# Substitutions in a nanobody designed against a bacterial carrier domain

The target is a bacterial carrier domain-containing protein, of which the sequence used here may represent a single domain. Its site consists of helical segments and adjoining loops, where nonpolar side chains lie alongside glutamates and other polar residues.

Target sequence: MLNVEDIEKEVTSIVAEVTELDRDEIWKKRDANFFKELEIDSLLALEILALIEKKFKIQIPEEKLVDITSLTATIDMTKSVLAESGRLQEA

Starting nanobody (VHH): QVKLEESGGGSVQAGGSLRLSCAASGHISRSLAMGWFRQVPGKEREGVARIKLRDGSPWYADSVRDRFTISQDNAKNTVYLQMNSLKLEDTAIYYCTLGPPDLPDPSSEFRVWGQGTQVTVSS

Folding the sequences together gives this model.
Amino acid sequence: MLNVEDIEKEVTSIVAEVTELDRDEIWKKRDANFFKELEIDSLLALEILALIEKKFKIQIPEEKLVDITSLTATIDMTKSVLAESGRLQEA
Amino acid sequence: QVKLEESGGGSVQAGGSLRLSCAASGHISRSLAMGWFRQVPGKEREGVARIKLRDGSPWYADSVRDRFTISQDNAKNTVYLQMNSLKLEDTAIYYCTLGPPDLPDPSSEFRVWGQGTQVTVSS
């Protein structure tokens, strides 16, 4: 069981690491579009996907790939996948 | 970081065979597909074949069906395109790609391309 705060922290850390940007800066821009506003390219987006799957030991369904568009959307998608498998604990 | 390494191109006479390889580095989501587009200079890229990484489901363009076979080695994150009975019209630059399984849409922001491999078929 994973709580929401830990999921947010881990996903934020992954995005910050991949983009090599400050964690607080990424969090402040959590609603910004990855491709249009943060200039995150396809390679970084695929790496974010891969690291989330590895960290949480999940396989993100292909229909949810469209949700990897901002930090907030990626967090929400990750929570949704974990909830569907009974691994999400609401804090 | 994800990188695609392509190999296997070259020149062959019509009726011959070539095998392309594309290896992806790093952890690759099983919800993605790998495959090839090809491009003749002055024309748009067209899908050739792709394979879904999760279950190995192949797709082929009608022009290559029954002549080309796509396969994967999951342990090495590598896909292969066996091209048999090659025709003059198969001459093109072949680009390995990694992205969502909808291969006919080359414009996805969520797609990575290899450097391209020339395949030349002569009479």

Residues are numbered sequentially along each chain, not by an antibody scheme. All structures and binding changes described here are computational predictions, not observations. Each candidate is built on, and compared with, the best design so far, called the baseline. Substitutions are always in the nanobody.

## CDR1 and CDR2

S31Y+R54Q is predicted to bind much more weakly. In the baseline, Ser31 hydrogen-bonds to the backbone of target Ile60 and rests against target Glu62, while Arg54 hydrogen-bonds to target Gln59. The candidate has no reliable bound pose. Tyrosine may be too bulky to sit so near the target backbone, but the two effects cannot be separated.

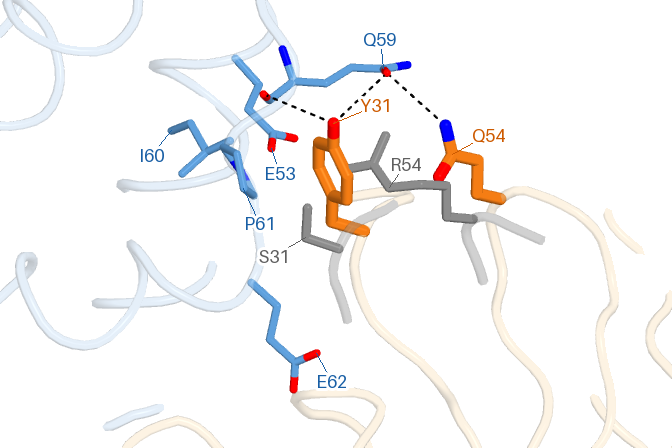
S31Y+R54Q is shown near target Gln59, Ile60 and Glu62, with old side chains in gray, new ones in orange and target residues in blue. Dashes in these pictures mark polar contacts in a single prediction; the text counts only contacts that most of the models share.

L32R+R54E also gives a large predicted loss. Leu32 normally lies against target Leu46 and Leu49, a nonpolar surface that offers little to a charged arginine. Glutamate at 54 meanwhile reverses the charge beside target Gln59. Either could contribute, and the model cannot place this nanobody with confidence.

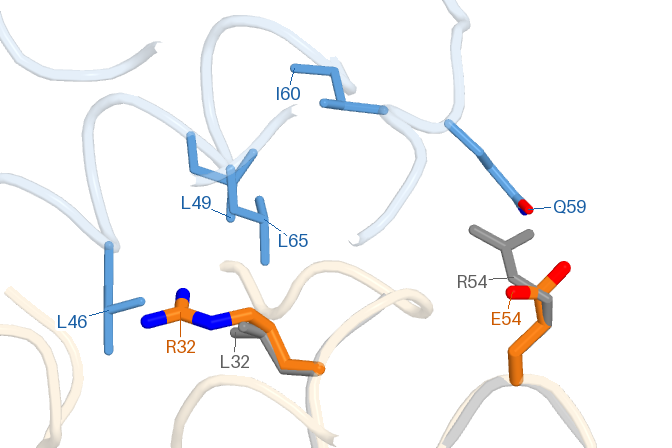
L32R+R54E is overlaid on the baseline pose, beside target Leu46, Leu49 and Gln59.

## CDR3 and the neighbouring loops

With F110S, predicted binding is reduced. Phe110 in CDR3 sits among target Phe35, Ala45, Leu46 and Ile68, and with serine there the pose becomes uncertain. This single substitution suggests that a small polar side chain cannot replace the nonpolar contact.

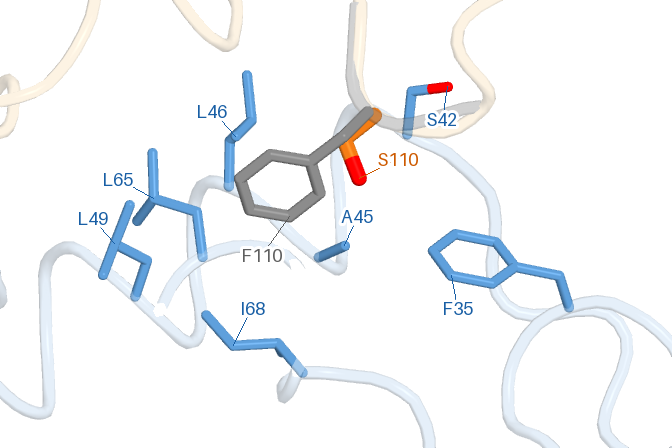
F110S is shown with target Phe35, Ala45, Leu46 and Ile68.

S31K+K52R+E109N+V112T is expected to be a far weaker binder. In the baseline, Val112 contacts target Ser42, Leu43 and Leu46, Glu109 lies against target Phe35, and Lys52 only grazes target Glu62. Threonine adds a hydroxyl at a largely nonpolar contact, and lysine removes the Ser31 hydroxyl. No dependable pose emerges to show which change matters.

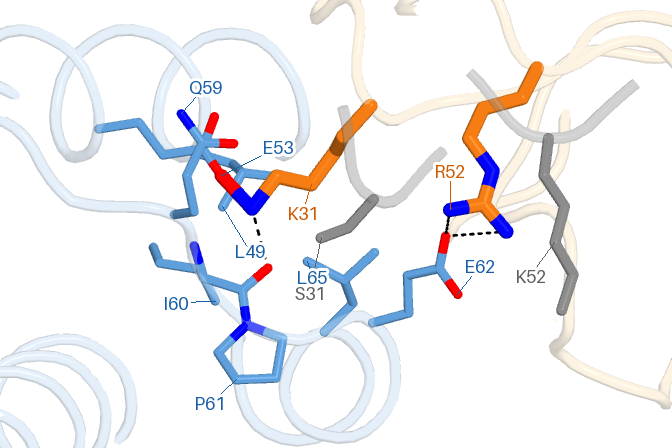
The S31K and K52R substitutions are drawn near target Ile60 and Glu62.

For R30K+K52W+R54Q+R111Y, predicted binding falls sharply. Arg30 and Lys52 make only marginal contacts in the baseline, Arg54 bonds to target Gln59, and Arg111 bonds to target Ser42 through a backbone hydrogen bond. The candidate's placement is unresolved. Added aromatic bulk or the loss of positive charge against an acidic target could be responsible.

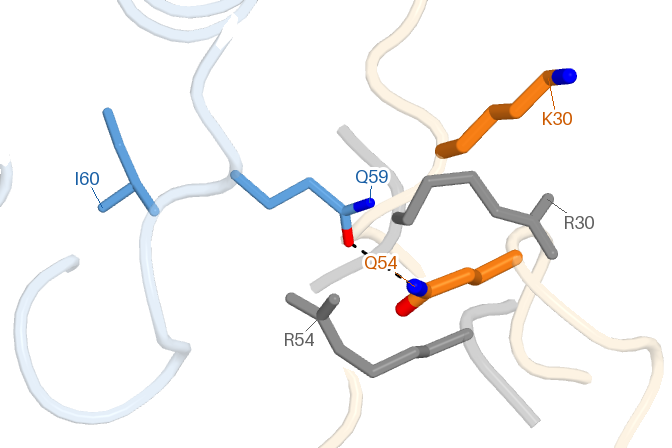
The R54Q and R30K substitutions appear beside target Gln59 and Ile60.

R30G+S31I+L32K+R111I brings another large predicted loss. Isoleucine at 31 has no hydroxyl to offer near target Ile60, and lysine at 32 puts a charge where leucine met target Leu46 and Leu49. Glycine may also loosen CDR1. These remain inferences, since no credible complex is obtained.

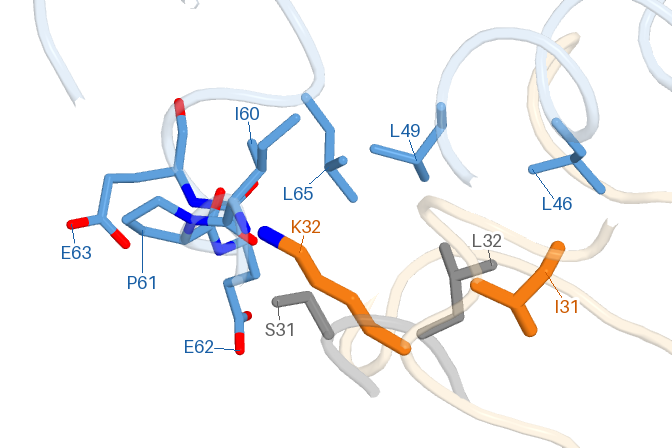
The L32K and S31I substitutions are overlaid on the baseline pose, near target Leu46, Leu49 and Ile60.

S31L+L98F+F110K+R111Y is predicted to bind far more weakly. Lysine replaces the ring that filled the space between target Phe35 and Leu46, and phenylalanine enlarges Leu98, which also rests on target Leu46. Ser31 is again lost. Burying a charge is a plausible cost, although the pose is too uncertain to confirm it.

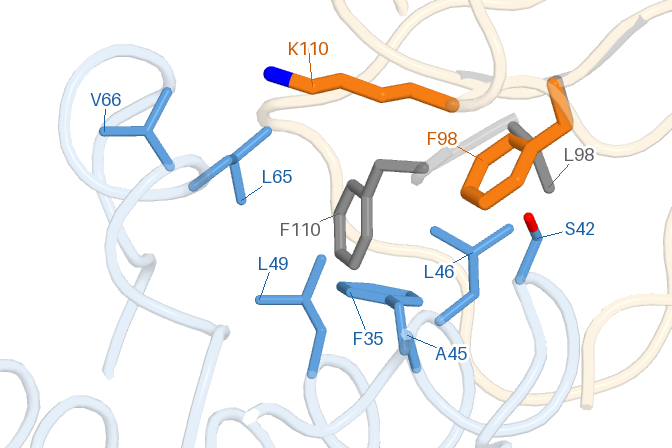
The F110K and L98F substitutions are superimposed on the baseline pose, with target Phe35, Ala45 and Leu46.

Predicted binding is also greatly reduced by H27R+R30Q+S31R+L98I. Long arginines replace His27, which touches target Ala50, and the compact Ser31. Isoleucine changes the branching of the side chain that meets target Leu46. Without a settled pose, no substitution can be singled out, and the starting design remains the baseline.

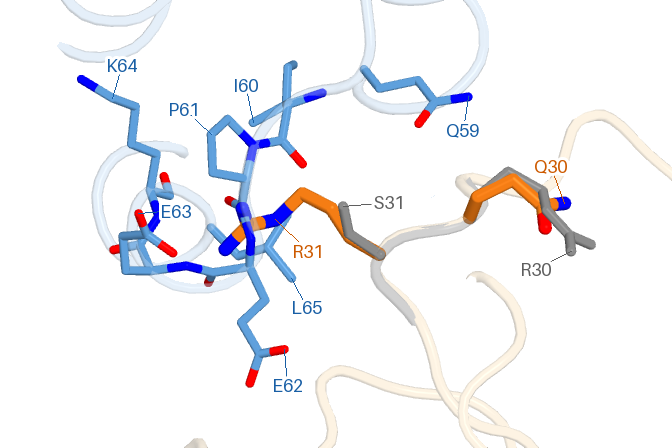
The S31R and R30Q substitutions are laid onto the baseline pose, near target Gln59, Ile60 and Glu62.

## Positions 110 and 54

F110L is predicted to bind much more tightly and becomes the baseline. Leucine keeps the contacts with target Ala45 and Leu46 but gives up those phenylalanine made with target Phe35 and Ile68, so added contact does not explain the gain. Taken with F110S, the result suggests that this position needs a nonpolar side chain, and that leucine fits more easily than a rigid ring.

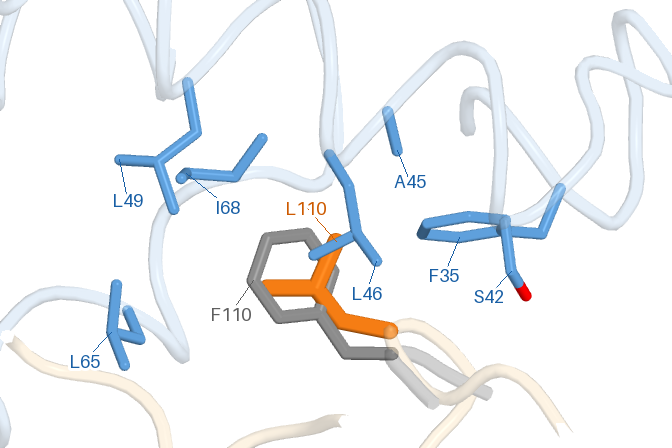
F110L is shown among target Phe35, Ala45, Leu46 and Ile68.

R54S leaves predicted binding essentially unchanged and is not carried forward. Serine loses the hydrogen bond to target Gln59 and only brushes that residue, while nanobody Ser31 picks up a hydrogen bond to it. Arg54 therefore seems dispensable in this background, perhaps because Ser31 compensates. Its removal alone may not explain the earlier losses.

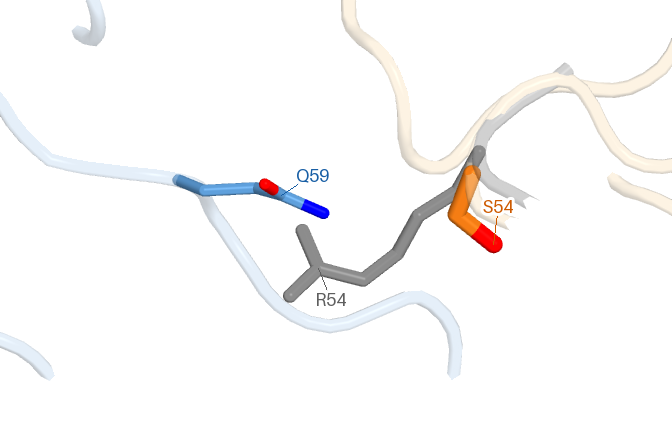
R54S is drawn beside target Gln59.

## CDR3 between target Phe35 and Val66

With I28F+L103I+P104T+R111I, predicted binding is improved, and all four substitutions enter the baseline. Ile103 reaches target Val66, where Leu103 had no stable contact. Phe28 just grazes target Ala50, and position 104 stays clear of the target. Ile111 preserves the backbone hydrogen bond to target Ser42, which evidently does not need an arginine side chain.

Contacts shift elsewhere too. Ser31 now meets target Leu65 and Lys52 meets target Glu62, while Ser29 and Leu32 leave target Leu49 and Val2 leaves target Leu43. Nanobody Asp102 comes close to the like charge of target Glu62. In this baseline, Leu110 lies against target Phe35, Val66 and Ile68. The nonpolar contact at 103 may help, but the gain belongs to the whole set.

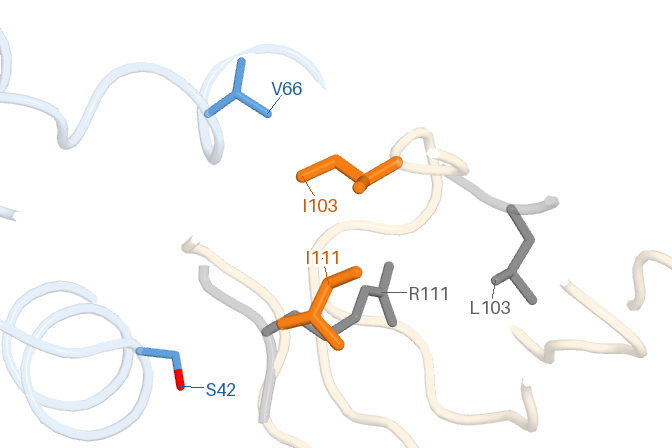
The R111I and L103I substitutions are shown with target Ser42 and Val66.

E109L is expected to be a weaker binder. Leucine contacts target Phe35 just as glutamate does, and the close approach of nanobody Asp102 to target Glu62 disappears, so the contacts do not account for the loss. Making a side chain more hydrophobic next to an aromatic residue is not automatically favorable.

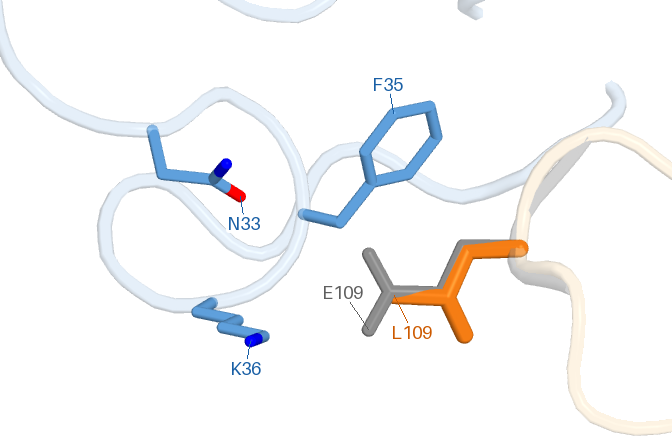
E109L appears near target Asn33, Phe35 and Lys36.

S31G+P101I+E109F+L110D produces a large predicted loss. Aspartate introduces a charge where Leu110 meets target Phe35, Val66 and Ile68, which is probably costly. The candidate also removes the Ser31 side chain, the Pro101 ring that rests on target Glu62, and Glu109. Its binding mode is undetermined, so their shares are unknown.

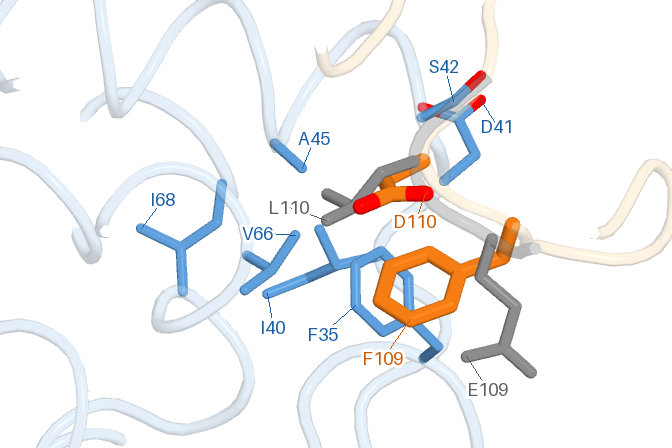
The L110D and E109F substitutions are overlaid on the baseline pose, near target Phe35, Val66 and Ile68.

G99Y+D102I gives a predicted gain and is adopted as the baseline. Isoleucine removes the negative charge near target Glu62 and lightly touches target Val66. Tyr99, like the glycine before it, makes no lasting target contact. Ser31 regains contact with target Glu62, and Leu32 gains target Leu65. Relief of charge repulsion is a reasonable explanation, but tyrosine might also shape the loop, and neither substitution is tested alone.

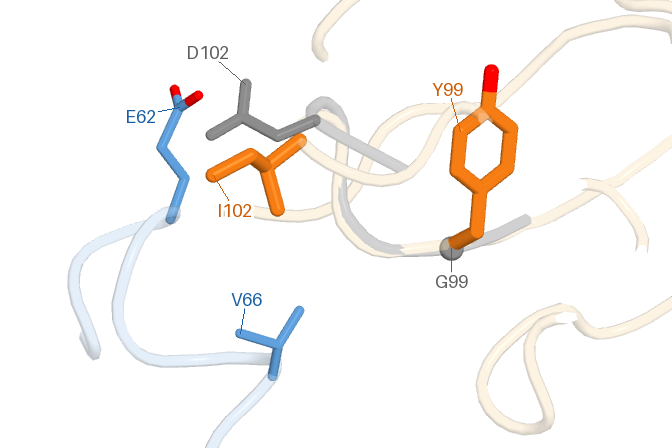
D102I+G99Y is shown with target Glu62 and Val66.

## The nonpolar patch and the target Glu62 edge

L98R+L110K is predicted to bind much more weakly. Leu98 rests on target Leu46, and Leu110 on target Phe35, Val66 and Ile68. Both become charged, and no trustworthy pose results. The target's overall acidity apparently does not make up for placing positive charges on its nonpolar patch.

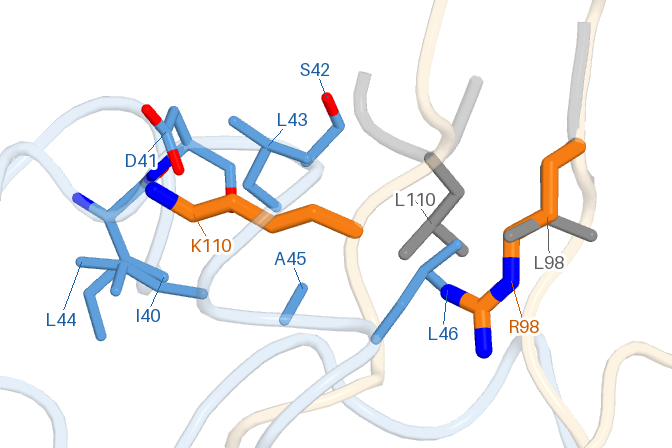
L110K+L98R is superimposed on the baseline pose, beside target Ser42, Ala45 and Leu46.

T104P+L110F, which restores two starting residues, greatly reduces predicted binding. Phe110 touches the same target residues as leucine, and position 104 still makes no persistent contact. Ile102 gains contact with target Glu63 and Val66, but Ser31 and Lys52 no longer rest against target Glu62. The ring or the proline may shift the loops. The result agrees with the earlier preference for leucine at 110, without isolating it.

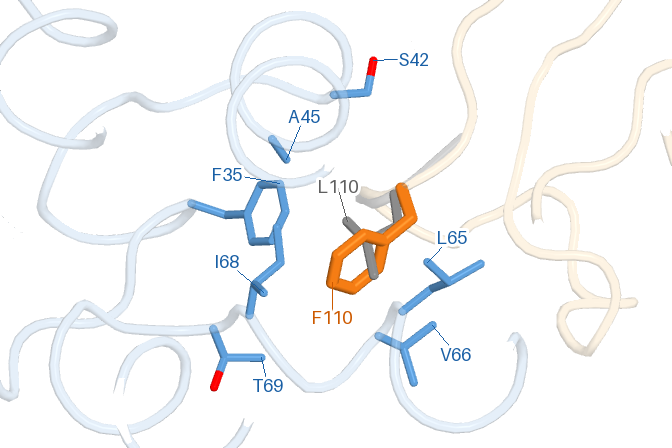
The L110F substitution is drawn among target Phe35, Val66 and Ile68.

S31Y+L32G+K52T+L110I is expected to be a far weaker binder. Threonine cannot form the salt bridge that Lys52 makes with target Glu62 in this baseline, and glycine removes the side chain lying on target Leu46 and Leu65. Tyrosine again replaces Ser31. With so many changes and no well-defined pose, little can be concluded about isoleucine at 110.

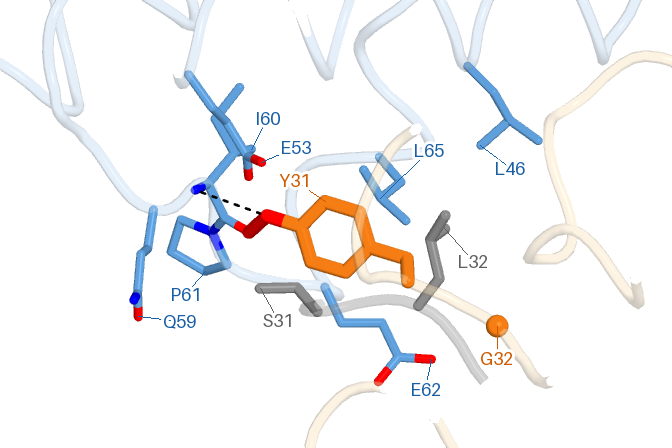
The S31Y and L32G substitutions are shown near target Leu46, Ile60, Glu62 and Leu65.

## The overall interface

The best design carries I28F+G99Y+D102I+L103I+P104T+F110L+R111I. It is predicted to bind much more tightly than the starting nanobody, and its interface is modelled with confidence.

Final sequence: QVKLEESGGGSVQAGGSLRLSCAASGHFSRSLAMGWFRQVPGKEREGVARIKLRDGSPWYADSVRDRFTISQDNAKNTVYLQMNSLKLEDTAIYYCTLYPPIITDPSSELIVWGQGTQVTVSS

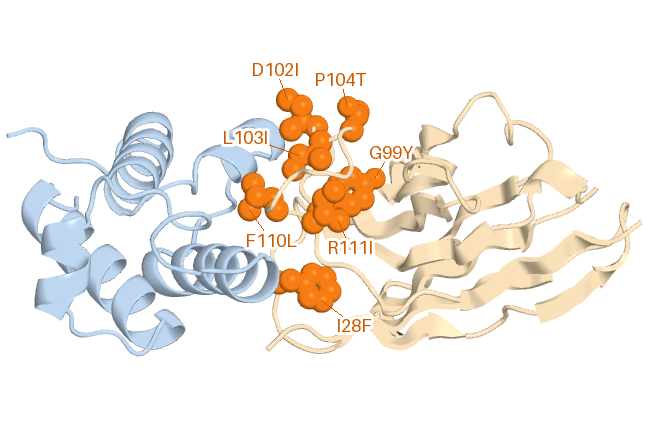
The whole final complex is shown with the target in pale blue, the nanobody in pale orange and side chains that differ from the start as orange spheres.

The predictions favor a binder that covers the target's nonpolar patch with moderately sized hydrophobic side chains. The clearest evidence is at nanobody position 110, facing target Phe35, Val66 and Ile68, where leucine is preferred to phenylalanine and serine is worse than phenylalanine. Nanobody Leu32, Leu98 and Val112 cover target Leu46, while Pro100 and Ile103 extend the contact to target Val66. Position 111 supplies a backbone hydrogen bond to target Ser42 and accommodates isoleucine.

At the polar edge, the favored design keeps Ser31 bonded to the backbone of target Ile60 and Ser29 bonded to target Glu53. Target Glu62 pairs with nanobody Lys52 and rests against Pro101, with no acidic side chain at 102. Glutamate is preferred to leucine at 109, whereas position 54 accepts arginine or serine.

The predictions argue against charges at 32, 98 or 110 and against replacing Ser31. Every such candidate shows a large predicted loss, although each also carries other substitutions, so these cautions are less certain than the single-substitution results.